# Tuning a nanobody against a NusB/RsmB/TIM44 domain protein

The starting design is a 119-residue nanobody that sits on a largely helical face of its target, a NusB/RsmB/TIM44 domain-containing protein from Pseudomonadota. Every structure here is computed, and every effect comes from comparing predicted interfaces, not from measurement.

Target: MINQYKGKNNPRVIVIQKLYGKFFNKDEIITFPKHRFKKFIKDIVNGTIERDDIINQEIKNHLNSDVNLKNLDKVFQVIIKSAIFEFLYKPKTSVKIIIKEYLNASNFFIEEAQTKYLNALLDKISKKLRNSNE

Starting binder: QVQLVESGGGLVQAGGSLRLSCAASGYTFDLIEMGWYRQAPGKERELVAGIIVGRDITYYADSVKGRFTISRDNAKNTVYLQMNSLKPEDTAVYYCAASEGDTVKPSYWGQGTQVTVSS

In silico complex, binder last:
């Protein structure tokens, strides 16, 4: 369940909401609200959907020893997929910024104790997908 | 302003091999992905293979896995598609494509090179 109204100005909150609808509520048409960062939101949402196959490939390659993604809450799955898209396709945004931004966005969906687990998971993923100096 | 030029297409018998090349020129520093698409007559253009710039992460359509290999020469800004064990079903115009910056949607397309696989 996604609570959307506390984070309406946060672009990654909107990304998470749209992706959740697409992947789990079977929304066929995605609309985007007027927003200062509308292009950024659209690029990540549409890109994550369009590259779902490579995102799933990287999940299988790098996460299957410790974590089965399908056993996580649906919102965790969405956050992880969106973050993987940014790790792969937004090379000018640092690992530190991507993780910080998704942890900030996650506060609108999950409890603080779960945020610690999400942080560890995103950190592990980033080390597989980005150079150690990024 | 990126220009993509394909080469290496031609006529080959089933079971044979071809190597396609795609040279990128112009301002290539913002490229994030390069890849190959193909279009057979009367069909929609489809992704064949892609490579994420700087990570050497590759991906393939199911129909070509194990037969085709995409690679990139960073020094020459050139992407290759090694096509082995070719089948008549692989006959198509092959297009090089590149995306940059803020989207995975290709921003640049080559003119295409014909690959014809005879039985």
């Amino acid at each position: 369940m996604i609570n959307q109204y506390k984070g309406k100005n946060n672009p990654r909150v909107i990304v998470i909401q749209k992706l959740y609808g697409k992947f789990f509520n079977k929304d066929e048409i995605i609309t985007f609200p007027k927003h200062r960062f509308k292009k950024f939101i659209k690029d990540i949402v549409n890109g994550t959907i369009e590259r779902d196959d490579i995102i799933n490939q990287e999940i299988k390659n790098h996460l299957n020893s410790d974590v089965n993604l399908k056993n996580l809450d649906k919102v965790f799955q969405v956050i992880i997929k969106s973050a993987i898209f940014e790790f792969l396709y937004k090379p000018k945004t640092s690992v530190k910024i991507i993780i910080k931004e998704y942890l900030n966005a996650s506060n609108f969906f999950i409890e603080e104790a779960q945020t610690k687990y999400l942080n560890a998971l995103l950190d592990k993923i980033s080390k597989k997908l980005r150079n150690s100096n990024e | 302003q990126v220009q993509l030029v394909e080469s290496g297409g031609g006529l080959v018998q089933a079971g044979g091999s071809l190597r396609l090349s795609c040279a990128a020129s112009g301002y290539t520093f913002d490229l994030i992905e390069m890849g190959w698409y193909r279009q057979a007559p009367g069909k929609e253009r489809e992704l064949v293979a892609g490579i994420i710039v700087g990570r050497d992460i590759t991906y393939y359509a199911d129909s070509v896995k194990g037969r085709f290999t995409i690679s990139r020469d960073n020094a020459k800004n050139t992407v290759y598609l090694q096509m082995n064990s070719l089948k008549p079903e692989d006959t198509a115009v092959y297009y090089c494509a590149a995306s940059e910056g803020d989207t995975v949607k290709p921003s640049y397309w080559g003119q295409g090179t014909q690959v014809t696989v005879s039985s």

Numbering is sequential along each chain, not by an antibody scheme. In CDR1, binder Asp30 and Glu33 form salt bridges with target Lys92 and Arg51. In CDR2, binder Ile52 rests against target Ile54, Leu88 and Tyr89. In CDR3, binder Val104 nestles among target Glu50, Arg51, Phe85 and Tyr89.

## 1. F29S and D102G

In this binder, F29S with D102G is predicted to boost binding. Binder Asp102 pairs with target Lys39 but lies near the like-charged Asp43; glycine only grazes target Asp43, Tyr89 and Lys90. Binder Val104 gains contact with target Gly47, while position 29 has no steady contact either way. Relief of repulsion may help, though neither mutation is tested alone. Both are carried forward.

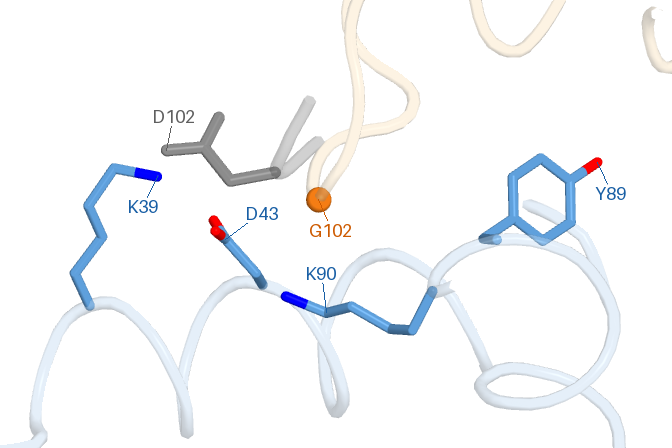
D102G beside target Lys39, Asp43, Tyr89 and Lys90, with the old side chain gray, the new orange and the target blue. Dashes in these pictures mark polar contacts in a single prediction; the text counts only contacts that most of the models share.

## 2. G102N

The binder is altered by G102N, and its predicted grip loosens. Asparagine brushes target Asp43 but loses glycine's light contacts with Tyr89 and Lys90. Since asparagine is neutral, glycine's advantage probably involves size or backbone freedom, beyond any charge effect. Binder Gly102 stays.

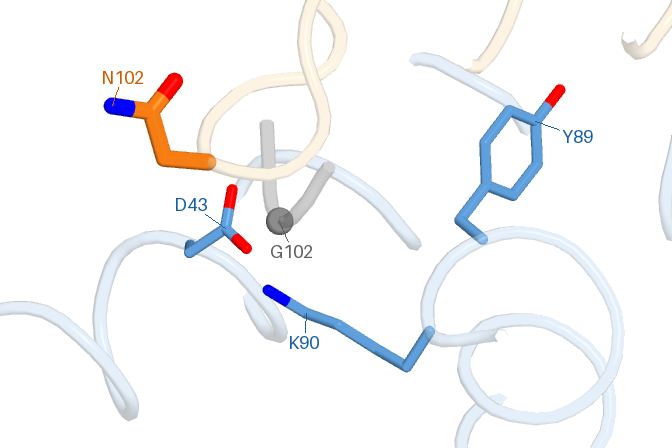
G102N near target Asp43, Tyr89 and Lys90.

## 3. R55W

Predicted affinity following R55W turns out much lower. Binder Arg55 forms a salt bridge with target Glu134, despite the nearby positive Arg130. Tryptophan instead lies against target Leu88, Pro91 and Arg130 and hydrogen-bonds to the Leu88 backbone. These added contacts do not explain the loss, though the bulky ring may be hard to accommodate. The mutation is dropped.

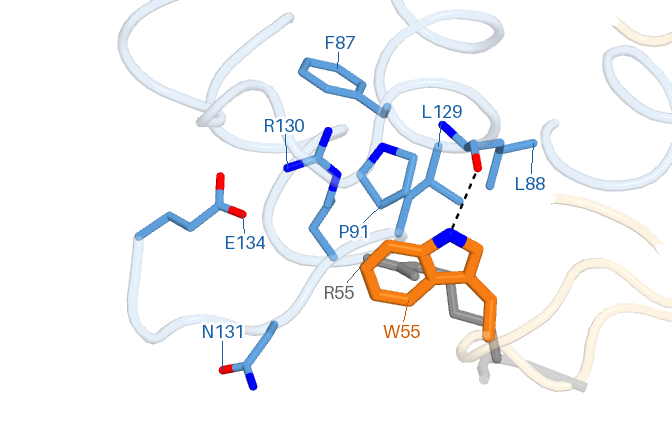
R55W among target Leu88, Pro91, Arg130 and Glu134.

## 4. E33K and I52M

E33K and I52M, placed in the running best, shift predicted binding very unfavorably. Binder Glu33 normally pairs with target Arg51 and hydrogen-bonds to Tyr89, while binder Ile52 covers a hydrophobic patch. The variant cannot be placed reliably, so its contacts are unknown. Lysine facing arginine plausibly causes repulsion, but methionine may contribute too. Neither is kept.

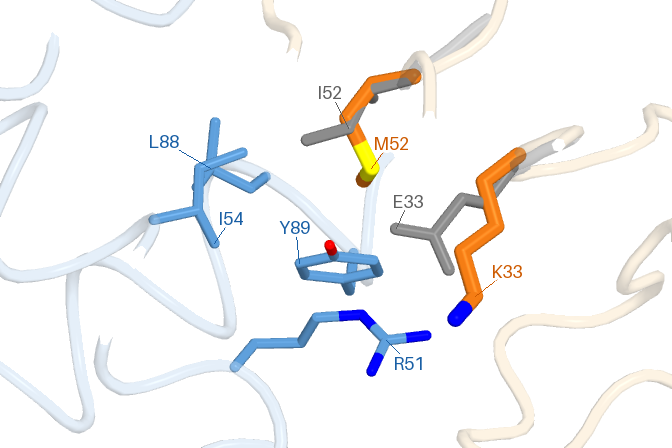
E33K and I52M laid onto the earlier pose, with target Arg51, Ile54, Leu88 and Tyr89.

## 5. G101L and G102V

Carrying G101L and G102V, the binder forms a far weaker modelled interaction than the running best. Binder Gly101 has no steady contact and Gly102 only skims the target, yet replacing them leaves the binding orientation uncertain. Branched side chains may crowd or reshape the loop. Both glycines remain.

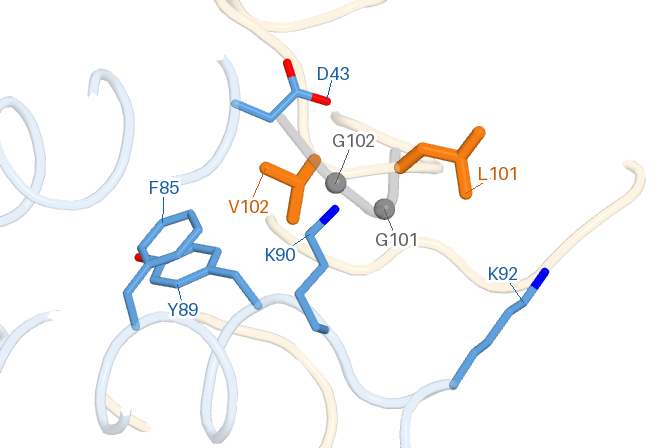
G101L and G102V laid onto the earlier pose, near target Asp43, Phe85, Tyr89 and Lys92.

## 6. I32V

The I32V variant gains predicted affinity. Binder Ile32 touches target Tyr89 and Pro91; valine, one carbon smaller, keeps only Pro91. Meanwhile, binder Gly102 gains a backbone-to-backbone hydrogen bond with target Tyr89. Trimming CDR1 may therefore let CDR3 settle closer. I32V joins the running best.

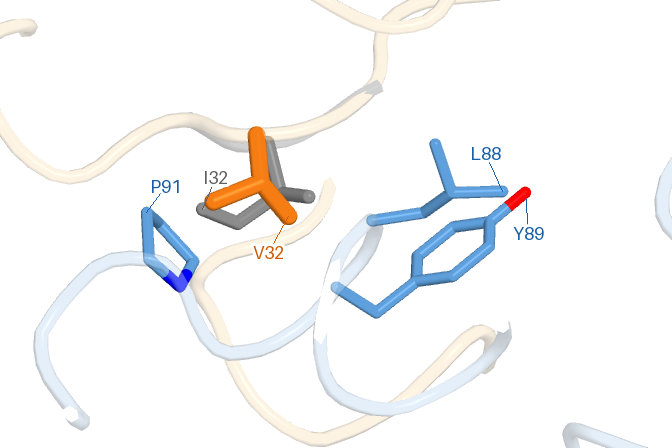
I32V beside target Leu88, Tyr89 and Pro91.

## 7. D30K and I57E

In this binder, D30K with I57E sharply reduces predicted binding. Binder position 30 loses its salt bridge to target Lys92. Binder Glu57 contacts target Ile54 and Glu58, but brings a negative charge to a spot beside Glu58 where isoleucine was neutral. Both changes look electrostatically costly, and new contacts from binder Arg55 to target Glu58 and Leu88 do not compensate. Both are discarded.

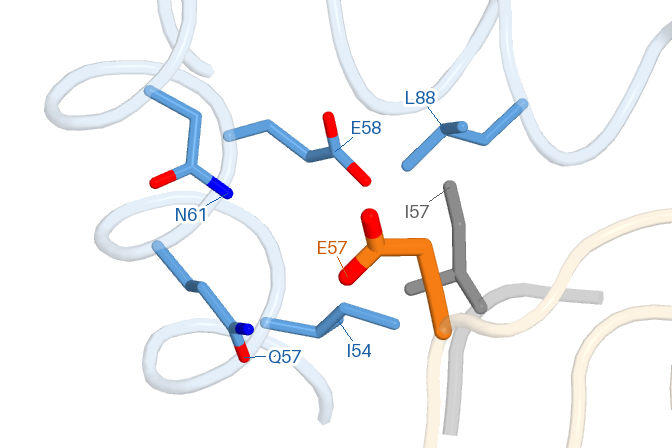
I57E near target Ile54, Gln57, Glu58 and Leu88.

## 8. G54K and R55P

The binder is altered by G54K and R55P, and its modelled grip tightens. In the running best, binder Arg55 now only brushes target Lys128, Leu129 and Arg130, whereas proline packs against Leu129. Binder Lys54 adds glancing contacts with target Leu88 and Leu129, where glycine had no steady ones. Proline may supply a compact nonpolar surface and stiffen the loop, but the credit cannot be divided. Both are carried forward.

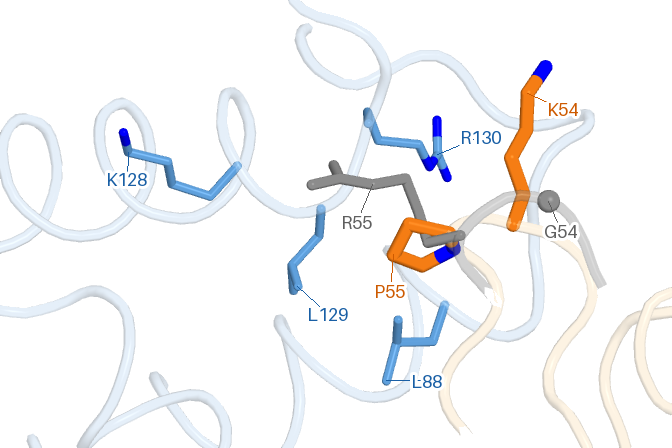
G54K and R55P beside target Leu88, Lys128, Leu129 and Arg130.

## 9. D56G and S99I

Computed affinity following D56G and S99I is essentially unchanged. Neither original binder residue steadily touches the target. Gly56 remains out of contact and Ile99 just reaches target Arg51, consistent with both positions being peripheral. The running best stands.

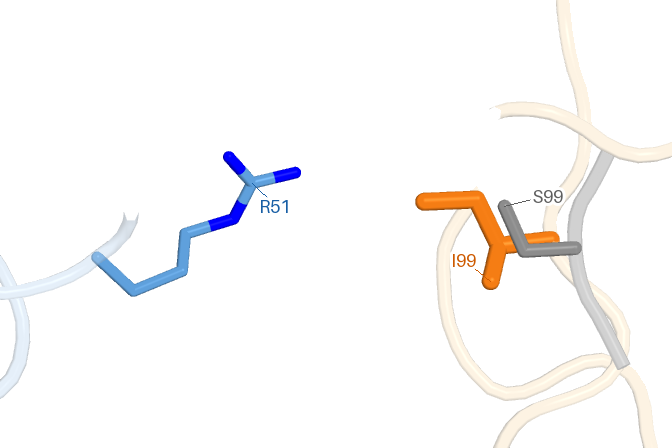
S99I near target Arg51.

## 10. E33M and V104T

Placed in the running best, E33M and V104T shift predicted binding steeply downward. No trustworthy pose emerges, so explanations rest on the old contacts. Methionine cannot reproduce binder Glu33's salt bridge to target Arg51. Threonine resembles valine in shape, but would bring a hydroxyl into the site lined by target Phe85 and Tyr89. Either could be costly, and neither is kept.

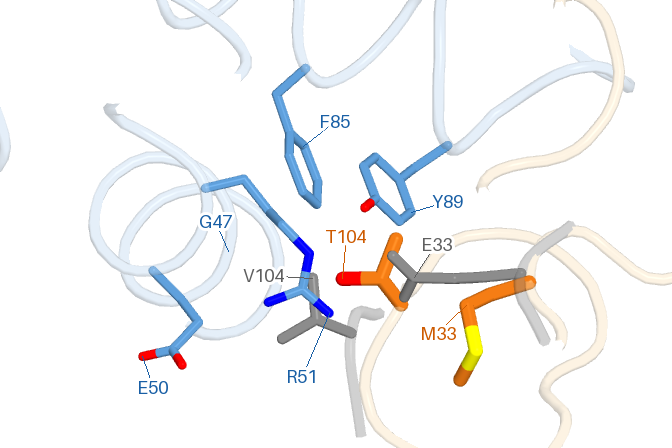
E33M and V104T laid onto the earlier pose, with target Gly47, Glu50, Arg51, Phe85 and Tyr89.

## 11. K54P

Carrying K54P, the binder forms a weaker predicted interaction than the running best. The lysine's faint contacts with target Leu88 and Leu129 disappear. They may matter, or a second proline beside binder Pro55 may constrain the loop awkwardly. Lys54 stays in the binder.

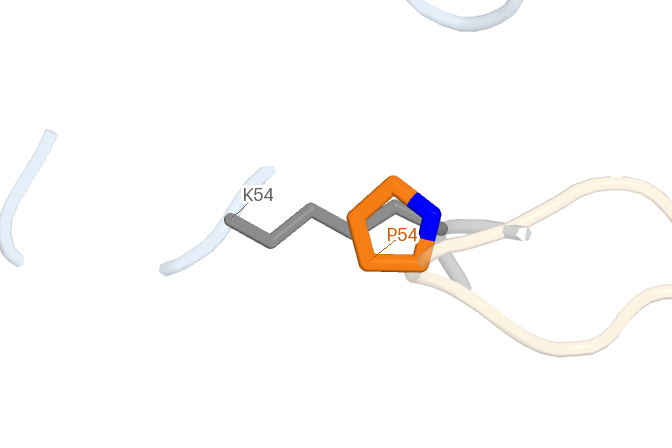
K54P, with no target residue close enough to draw.

## 12. V32N and T103K

The variant with V32N and T103K loses much of its predicted affinity. Binder position 32 trades nonpolar contact with target Pro91 for a hydrogen bond to the Leu88 backbone. Binder position 103 stops grazing target Asp43 but still brushes Tyr89. Elsewhere, binder Thr58 gains a backbone hydrogen bond to target Gln57, but binder Ile52 and Ile57 leave target Leu88, and binder Tyr59 loses its hydrogen bond to target Arg51. This suggests a broader shift of the interface. Both mutations are dropped.

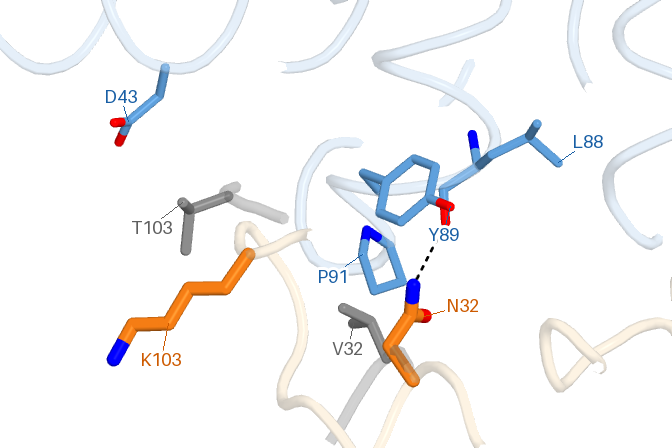
V32N and T103K near target Asp43, Leu88, Tyr89 and Pro91.

## 13. E33D

In this binder, E33D does not appreciably alter predicted binding. Aspartate preserves the salt bridge to target Arg51 and both the hydrogen bond and packing with Tyr89, although binder Ile57 loses contact with target Leu88. Charge appears to matter more than length here. The running best retains Glu33.

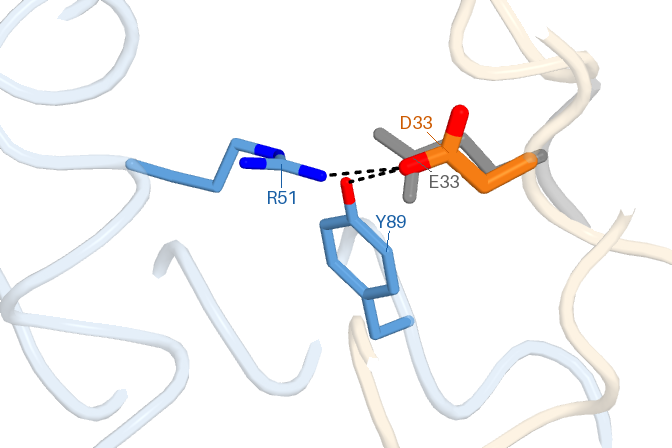
E33D beside target Arg51 and Tyr89.

## 14. I57V and G101R

The binder is altered by I57V and G101R, and its computed grip loosens greatly. Binder Val57 still touches target Glu58 but no longer reaches Leu88. Where binder Gly101 grazed target Tyr89, arginine lies against Pro91 and the like-charged Lys92. Binder Pro55 picks up target Leu88, while binder Ile52 loses target Ile54. Repulsion, lost packing or both may be responsible. Neither mutation is kept.

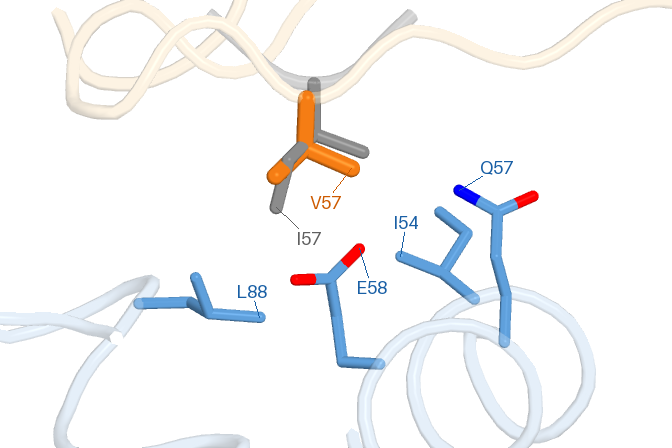
I57V near target Ile54, Gln57, Glu58 and Leu88.

## 15. P55T and T103W

Predicted affinity following P55T and T103W turns out far lower. Beforehand, binder Pro55 rests on target Leu129, and binder Thr103 lightly touches target Asp43 and Tyr89. The variant's placement is too uncertain for contacts to explain the result; lost rigidity and excess bulk are both possibilities. The running best is unchanged.

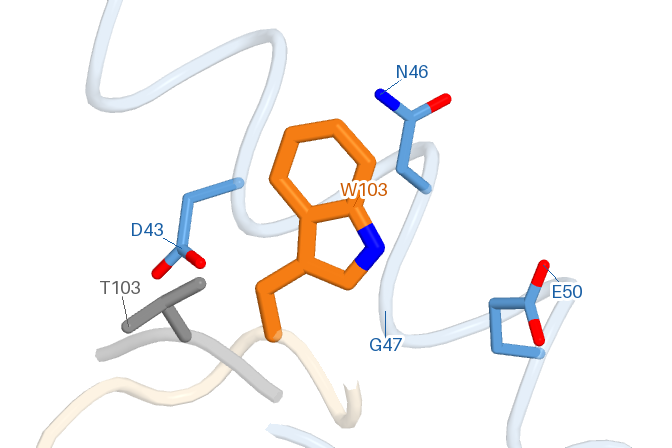
T103W near target Asp43, Asn46, Gly47 and Glu50.

## What this target wants from a binder

The overall best is variant 8, which carries F29S, I32V, G54K, R55P and D102G. Its interface is confidently modelled, and it is predicted to bind far better than the starting design.

Final binder: QVQLVESGGGLVQAGGSLRLSCAASGYTSDLVEMGWYRQAPGKERELVAGIIVKPDITYYADSVKGRFTISRDNAKNTVYLQMNSLKPEDTAVYYCAASEGGTVKPSYWGQGTQVTVSS

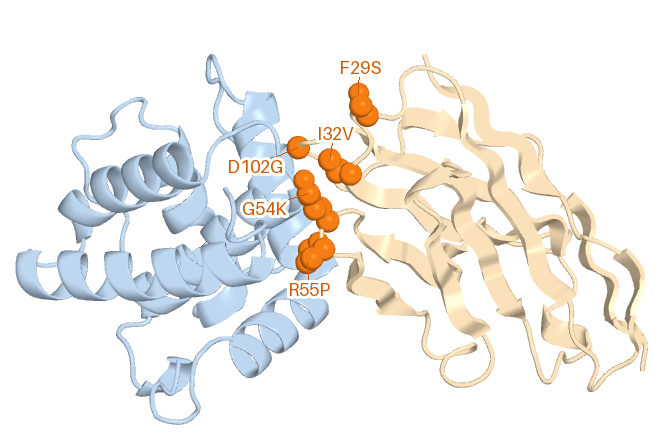
The final complex, with the target pale blue, the binder pale orange and side chains that differ from the start as orange spheres.

The predictions favor acidic binder residues opposite the target's positive charges: aspartate at position 30 for Lys92, and glutamate or aspartate at 33 for Arg51 and nearby Tyr89. Binder Tyr59 adds another hydrogen bond to target Arg51.

Around these, they favor compact nonpolar side chains. Binder Val32 meets target Pro91, binder Ile52 and Ile57 share target Leu88, binder Pro55 rests on target Leu129, and binder Val104 fills the site beside target Phe85 and Tyr89. Glycine is preferred at binder position 102, where the backbone itself bonds to the target.

The predictions disfavor like charges beside target Arg51, Glu58 or Lys92, polar replacements at the nonpolar contacts, and added bulk at binder positions 101 to 103, although these lessons come mostly from paired mutations. Single mutations argue against proline at binder position 54, tryptophan at 55 and asparagine at 102.